Changing a nanobody at its interface with EngB

The target is the probable bacterial GTP-binding protein EngB: MDITSAEFVKGVVGSDGILFDGVPQVAFIGRSNVGKSSVINSLVNRNKLVKVGKKPGKTTELNFFSINERQVYFVDLPGYGYAKLGPSQRESIEKLISWYLLYSEVKPKMVVLILDIKAGVTDFDQQTIAMLKEQGHSFVIVANKIDKLNQKERSLRMSEIRKEAGTEEVIAYSAKDKKGVEELLAAIS

The starting binder is a nanobody of 116 residues: EVQLVESGGGLVQAGGSLRLFCAASGFVFIFYFIAWLRQAPGKRREWVALINAARTATYADSVKDRFTISRDNAKNTVSLQMNSLKPEDTAIYFCARRDDGEYDLWGQGTQVTVSS

This is the structural model for those sequences.
């Protein structure tokens, strides 16, 4: 698809009419600091549609963005960082993510799991992939920040990520250099 | 309240079997690896088995082919089936939650005693 408009609609914390208004959803998930906001902004060709926050964990919401005037919603799930959050805030984020993916009855068109290519597949990523597979959600992995690696390092890390994730659906990506955008657009189309 | 509670320990003769259970509450179970560890008298705590949300399991060499870890995500439980028990399996068995490569939540432990 070609993205011609993108607008923030609302944040939700649970059941809401937007979840079932007939518009397809593409959900974005990842640890804090993987560049999830930067990936979304690069995909919609906007600098600041999704704010790149330095203090994740203040927001425990699903943020809905209308793409091409409700052709599709991008749903930005809250990010998490293990050392930055107290137990209560961590649990709230985990409950919202698991509720959306497992219990809400929403069937996203695609779930985009963003990871940092240098960090690879973390414990959370493995558990998220397992949950997505068990529920039958369609998903693709974005290995972001390839601009930080040379070609040899990139090839090795991509091979390792595919093996660890148990899927070939892994897109090499750089939000900074706008690499991988066409592949990701094709995967979520 | 965030907790793990073990049960199913007891006394068993060598060659026997025992099944341990671990019940989790107060956290979102499916986001975590769950492990069994054990501590024999006078020894350091050692890892026994680990299971992820997809029920993929790994085992310490000393228990491989004798122990089976499994989890029930709907009931928030993990179990450890222990077969062909040996006196050296005598230990307190702990259920633990793994978070980012470290164990940050522990049960109180359940005693397993294997007599000769």
């Amino acid at each position: 698809m070609d993205i011609t408009s993108a607008e923030f609609v609302k944040g939700v914390v649970g059941s809401d009419g937007i979840l079932f208004d007939g518009v397809p959803q593409v959900a974005f998930i990842g640890r804090s600091n993987v560049g999830k906001s930067s990936v979304i902004n690069s995909l919609v060709n906007r600098n600041k549609l999704v704010k790149v926050g330095k203090k994740p964990g203040k927001t425990t919401e699903l943020n809905f963005f209308s793409i091409n005037e409700r052709q599709v919603y991008f749903v930005d799930l809250p990010g998490y960082g293990y050392a930055k959050l107290g137990p209560s805030q961590r649990e709230s984020i985990e409950k919202l993510i698991s509720w959306y993916l497992l219990y809400s009855e929403v069937k996203p068109k695609m779930v985009v799991l963003i990871l940092d290519i240098k960090a690879g597949v973390t414990d959370f990523d493995q558990q998220t992939i397992a949950m997505l597979k068990e529920q039958g959600h369609s998903f693709v992995i974005v290995a972001n920040k390839i601009d930080k690696l040379n070609q040899k390092e990139r090839s090795l890390r991509m091979s390792e990520i595919r093996k660890e994730a148990g899927t070939e659906e892994v897109i090499a990506y750089s939000a900074k250099d706008k690499k991988g955008v066409e592949e990701l657009l094709a995967a979520i189309s | 309240e965030v907790q793990l509670v073990e049960s199913g320990g007891g006394l068993v003769q060598a060659g026997g079997s025992l099944r341990l259970f671990c019940a989790a509450s107060g956290f979102v179970f499916i986001f975590y690896f769950i492990a069994w560890l054990r501590q024999a008298p006078g020894k350091r705590r050692e890892w026994v088995a680990l299971i992820n949300a997809a029920r993929t399991a790994t085992y310490a060499d000393s228990v491989k082919d004798r122990f089976t870890i499994s989890r029930d995500n709907a009931k928030n439980t993990v179990s450890l089936q222990m077969n062909s028990l040996k006196p050296e399996d005598t230990a307190i068995y702990f259920c633990a939650r793994r978070d980012d490569g470290e164990y940050d939540l522990w049960g109180q432990g359940t005693q397993v005693t294997v007599s000769s």

The site on EngB combines helical residues from R90 to Y103 and from F124 to E134 with loop residues R31, Y80, T122 and D123. It mixes nonpolar side chains, such as I97, L102, F124 and M131, with charged and polar ones. The nanobody reaches it with all three binding loops, CDR1, CDR2 and CDR3. Numbering runs sequentially along each chain, without an antibody scheme.

All structures and effects here come from computation and interface scoring, not from experiment. Every swap is in the binder, and each mutant is built on and compared with the current lead, which at first is the starting design.

Y32H+F33N is predicted to bind more weakly. In CDR1, Y32 hydrogen-bonds to the target's E94 and, through its backbone, to Q127, while F33 lies against the target's D123, Q126 and Q127. The mutant cannot be placed reliably, so its contacts are unknown. Histidine has a shorter reach than tyrosine and asparagine covers less surface than phenylalanine; either could be responsible.

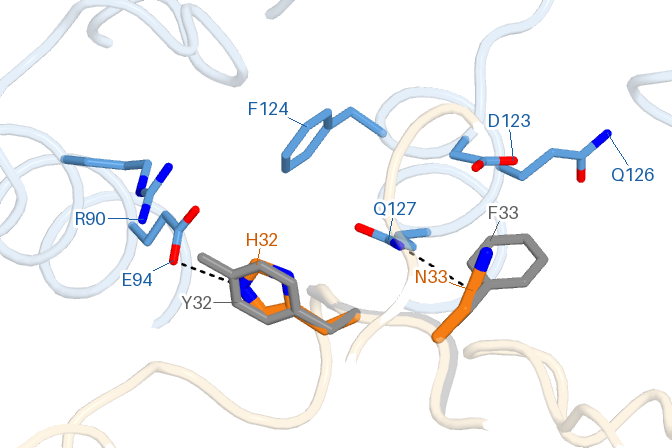
Y32H+F33N near target E94, D123 and Q127, with old side chains gray, new ones orange and target residues blue. Here and below, any dashes link polar atoms that lie close in one sampled model; some don't hold up in repeat predictions, and the text doesn't count them.

With I30Q, computed binding goes down. I30, also in CDR1, rests against the target's L102 and M131, and the glutamine version finds no dependable pose. These nonpolar neighbors offer an amide little in return for the water it sheds, a likely reason for the loss.

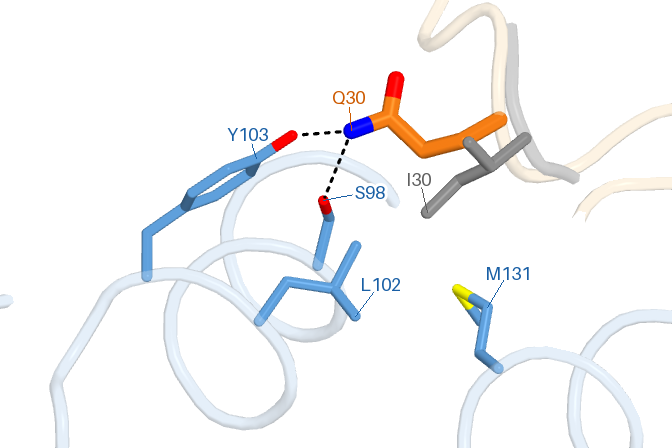
I30Q with target S98, L102, Y103 and M131.

I30H+R98Y is inferior by the score, and its placement is uncertain. It puts another polar group where I30 meets the target's L102 and M131. It also removes the CDR3 charge with which R98 forms a salt bridge to the target's D123. Both are plausible costs, and this mutant cannot separate them.

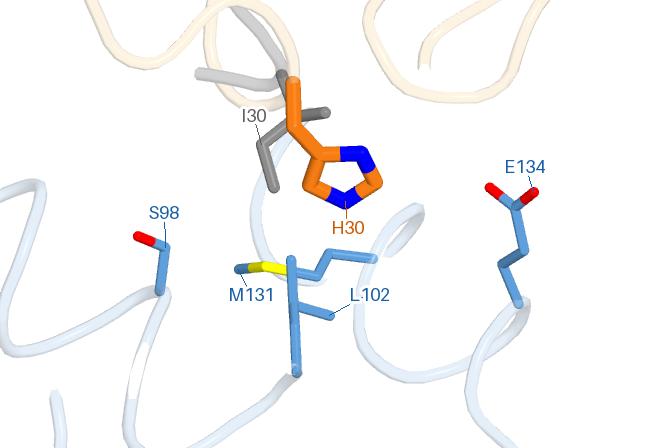
I30H laid onto the earlier design's pose, near target L102, M131 and E134.

The modelled interface deteriorates with F27N+D100L. F27 in CDR1 only grazes the target's E91, and D100 in CDR3 sits against the target's Y82. Those modest contacts do not explain the result, and the mutant gives no trustworthy arrangement to inspect.

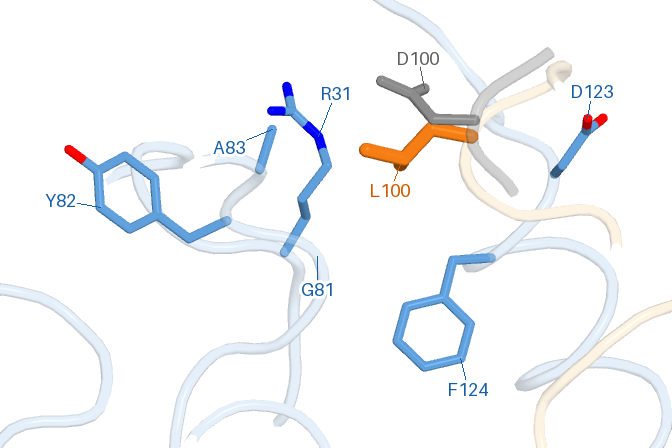
D100L among target R31, Y82, D123 and F124.

F31Y+R98H brings a predicted loss and an unresolved pose. The binder's F31, in CDR1, nestles among the target's E94, I97, S98, F124 and M131. Tyrosine adds a hydroxyl that may lack a partner in this largely nonpolar pocket. Histidine, usually neutral, is meanwhile a poor substitute for arginine opposite the target's D123.

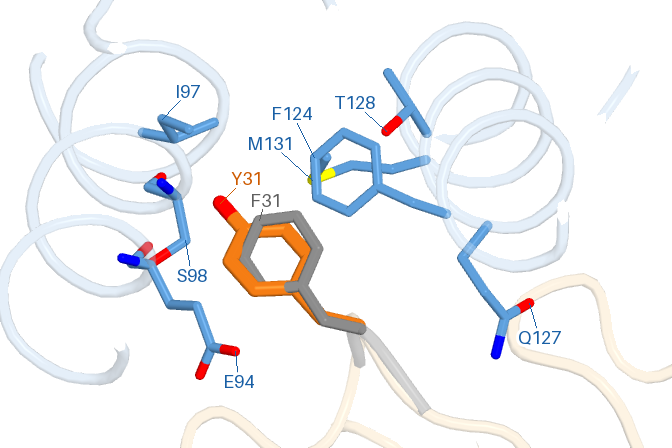
F31Y laid onto the earlier design's pose, near target I97, F124 and M131.

Computed binding falls with V28L. The CDR1 valine touches the target's E94 and K95, and with leucine the complex is no longer modelled with confidence. Both side chains are nonpolar, so shape may be the issue: leucine is longer and branches farther from the backbone.

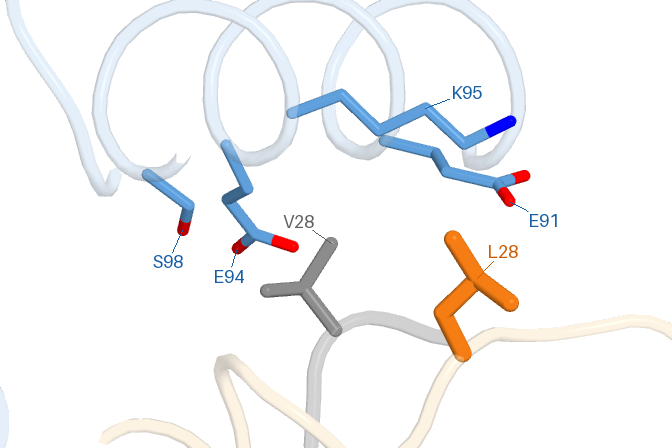
V28L beside target E91, E94, K95 and S98.

A53D is predicted to weaken binding. A53 in CDR2 touches the target's Q127 and hydrogen-bonds to it through the backbone. No reliable pose emerges for aspartate, but a carboxylate is costly to bury and could be unwelcome near the target's A130 and M131.

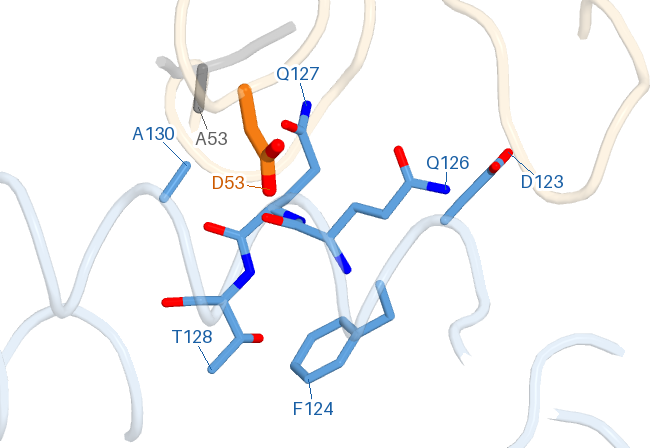
A53D laid onto the earlier design's pose, near target Q126, Q127 and A130.

F31I+D99L also scores as inferior, with no settled binding mode. Isoleucine keeps binder position 31 nonpolar but offers less surface to the pocket around the target's I97 and F124. Leucine cannot make the salt bridge between D99 in CDR3 and the target's R90. Neither swap can be blamed alone.

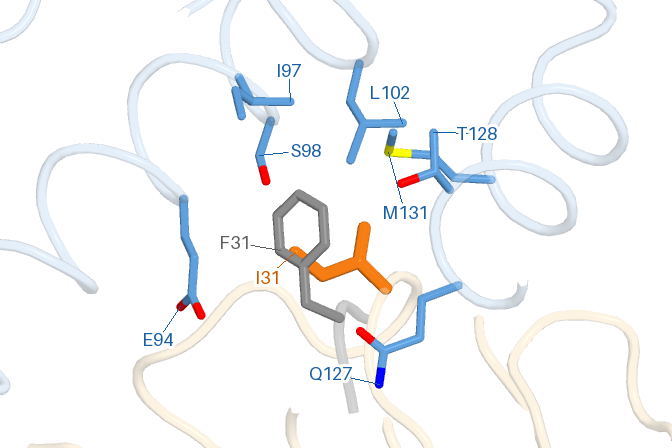
F31I with target E94, I97, L102 and M131.

A53F gives a large predicted gain. Where alanine reached only the target's Q127, phenylalanine spreads across L102, A130, M131 and E134, and the backbone hydrogen bond to Q127 survives. The ring appears to cover a mostly nonpolar patch that alanine left open. The binder's F31 and Y32 also gain the target's Y80, through packing and a hydrogen bond respectively. This mutant becomes the current lead.

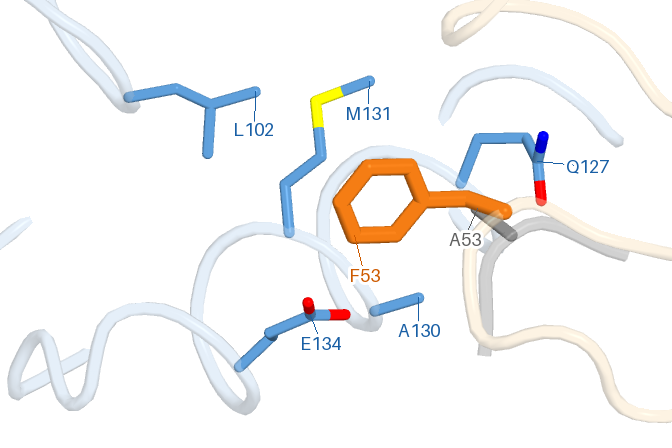
A53F with target L102, Q127, A130, M131 and E134.

With Y32W+F53R, computed binding drops sharply and the pose becomes doubtful. In the current lead, Y32 hydrogen-bonds to the target's Y80, R90 and E94, and tryptophan is bulkier and lacks its hydroxyl. Arginine brings a charge to the patch that F53 covers. Either change could disrupt the fit.

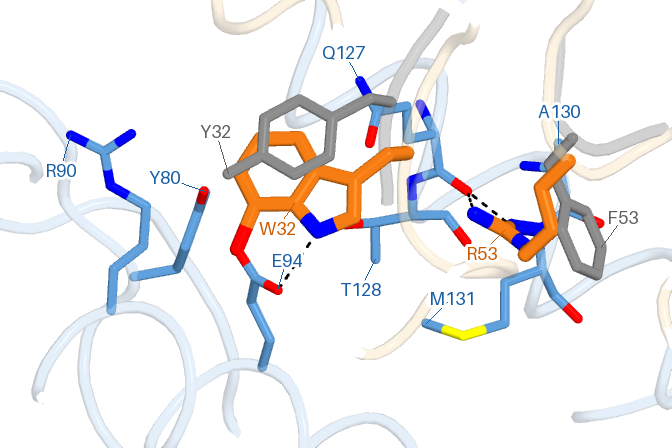
Y32W+F53R near target Y80, R90, E94, A130 and M131.

F31Y+F33Y is predicted to bind far more weakly, although it adds only a hydroxyl to each ring. F31 occupies the pocket at the target's I97 and F124, and F33 adjoins the target's D123, Q126 and Q127. Without a credible pose, crowding or an unpaired hydroxyl remains a guess. Tyrosine at binder position 31 has now appeared in two losses, but never alone.

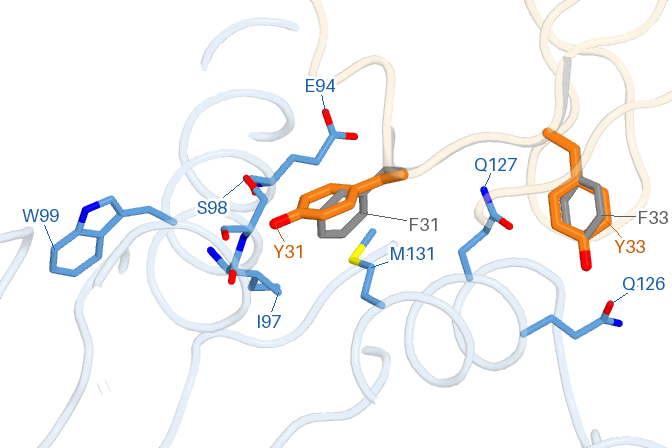
F31Y+F33Y laid onto the earlier design's pose, near target I97, Q126, Q127 and M131.

The modelled interface deteriorates badly with F53K+R98Q, which cannot be docked with any certainty. Lysine replaces the ring lying on the target's L102 and M131, and glutamine gives up the charge facing the target's D123. Although the target's E134 is nearby, neither mutant with a positive residue at binder position 53 shows a benefit.

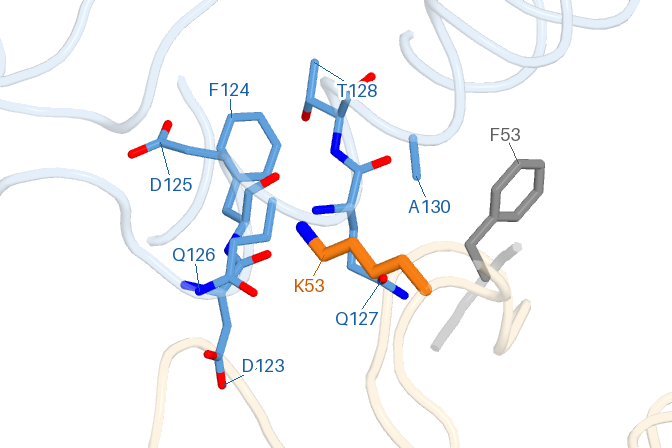
F53K laid onto the earlier design's pose, near target Q126, Q127 and A130.

F33L+R98K is superior by the score. Leucine keeps phenylalanine's contacts with the target's D123 and Q127 but lets go of Q126, and lysine preserves the salt bridge to D123. The binder's F31 also loses touch with the target's M131. The contacts therefore do not explain the gain, and neither swap can claim it alone. Both do conserve the chemistry of their positions, one nonpolar and one positive, and both pass into the current lead.

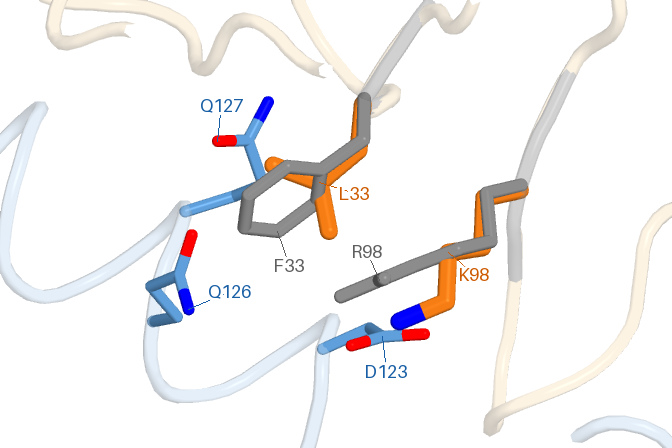
F33L+R98K with target D123, Q126 and Q127.

E102P lowers computed binding. Neither glutamate nor proline at this CDR3 position makes lasting contact with the target, so the effect is probably indirect, through proline's restriction of the loop backbone. The binder's D99 loses a hydrogen bond to the target's Y80, and D100 trades its backbone hydrogen bond to the target's D123 for packing and a hydrogen bond with T122. The binder's F31 regains the target's M131. These mixed changes give no clear cause, and the current lead stays.

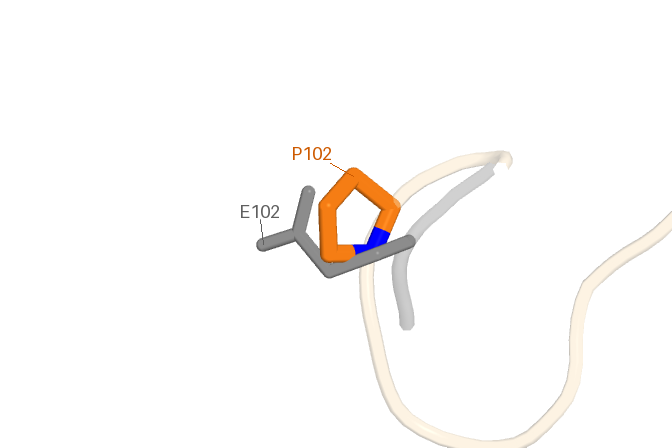
E102P, with no target residue close enough to be drawn.

F31W+E102P is predicted to bind more tightly. Tryptophan keeps phenylalanine's contacts with the target's Y80, E94, I97 and F124 and adds M131, while proline still makes no steady contact. The binder's Y32 gains packing against the target's F124 but loses its hydrogen bond to R90. CDR3 shifts much as before: D99 releases the target's Y80, and D100 now hydrogen-bonds to the target's T122 and the backbone of D123.

Because E102P alone is a loss, the improvement points to tryptophan, whose larger ring probably fills the pocket better. F31W is not tested without the proline, so the two may still depend on each other. Both are carried into the current lead.

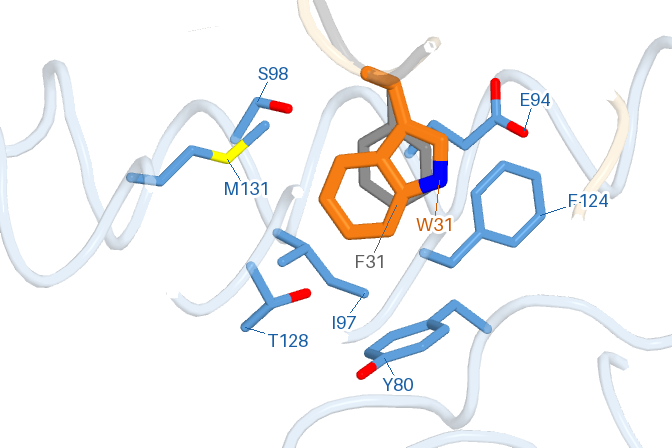
F31W among target Y80, E94, I97, F124 and M131.

L33E produces a large predicted loss and leaves the pose undetermined. L33 lies against the target's D123 and Q127. Glutamate would put a negative charge beside that aspartate, so repulsion is a reasonable inference, perhaps along with competition for the binder's K98.

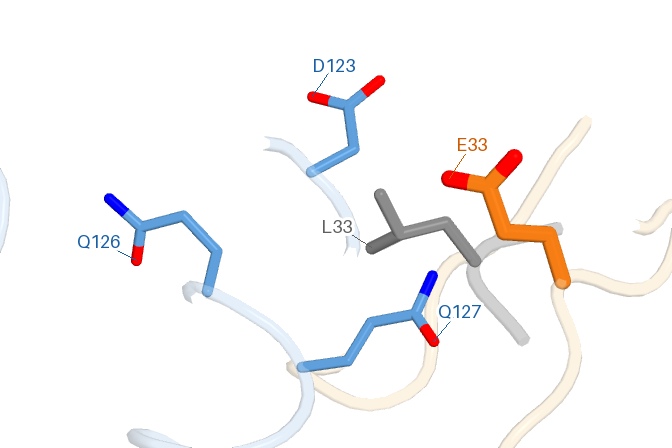
L33E beside target D123, Q126 and Q127.

Computed binding goes down steeply with D104W. D104 in CDR3 only brushes the target's R90, and tryptophan makes no stable contact at all. Elsewhere, the binder's D99 loses its salt bridge to R90, and D100 loses its hydrogen bonds to the target's T122 and the D123 backbone. New contacts from the binder's V28 to the target's E91, and from R55 to the target's E134, do not compensate. The aspartate may help hold CDR3 in shape, which would make it matter despite its slight contact.

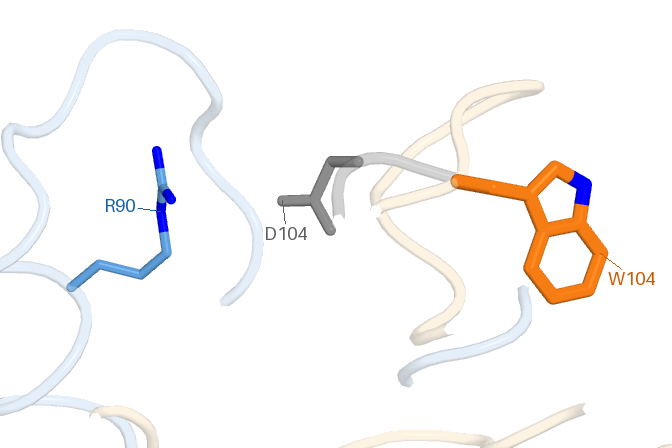
D104W with target R90.

The best design overall carries F31W+F33L+A53F+R98K+E102P. Its interface is modelled with confidence, and it is predicted to bind far more tightly than the start.

Its sequence is: EVQLVESGGGLVQAGGSLRLFCAASGFVFIWYLIAWLRQAPGKRREWVALINFARTATYADSVKDRFTISRDNAKNTVSLQMNSLKPEDTAIYFCARKDDGPYDLWGQGTQVTVSS

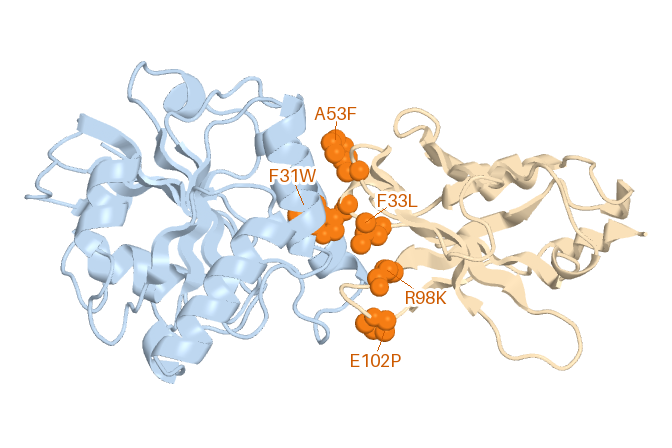
The whole final complex, with the target pale blue, the binder pale orange and the side chains that differ from the start as orange spheres.

On this target, the predictions favor large aromatic side chains at two binder positions. Phenylalanine at 53 covers the target's L102, A130, M131 and E134, and tryptophan at 31, accompanied by proline at 102, sits among the target's Y80, E94, I97, F124 and M131. Around them, the favored binder residues are a compact valine at 28, a nonpolar isoleucine at 30, tyrosine at 32 to hydrogen-bond with the target's E94, and leucine at 33. The backbones of binder residues 30, 32 and 53 all hydrogen-bond to the target's Q127.

In CDR3, the predictions favor complementary charge. The binder's K98 pairs with the target's D123, D99 with the target's R90, and D100 with the target's R31, while D104 seems to support the loop. The evidence for positions 32 and 98 to 100 is less direct, since they change only in combined mutants.

Computed binding argues against charge at binder position 53, an acid at 33, polar residues at 30, leucine at 28, tryptophan at 104 and proline at 102 on its own. Tyrosine or isoleucine at 31 and removal of the positive charge at 98 also look unfavorable, though each is seen only alongside another swap.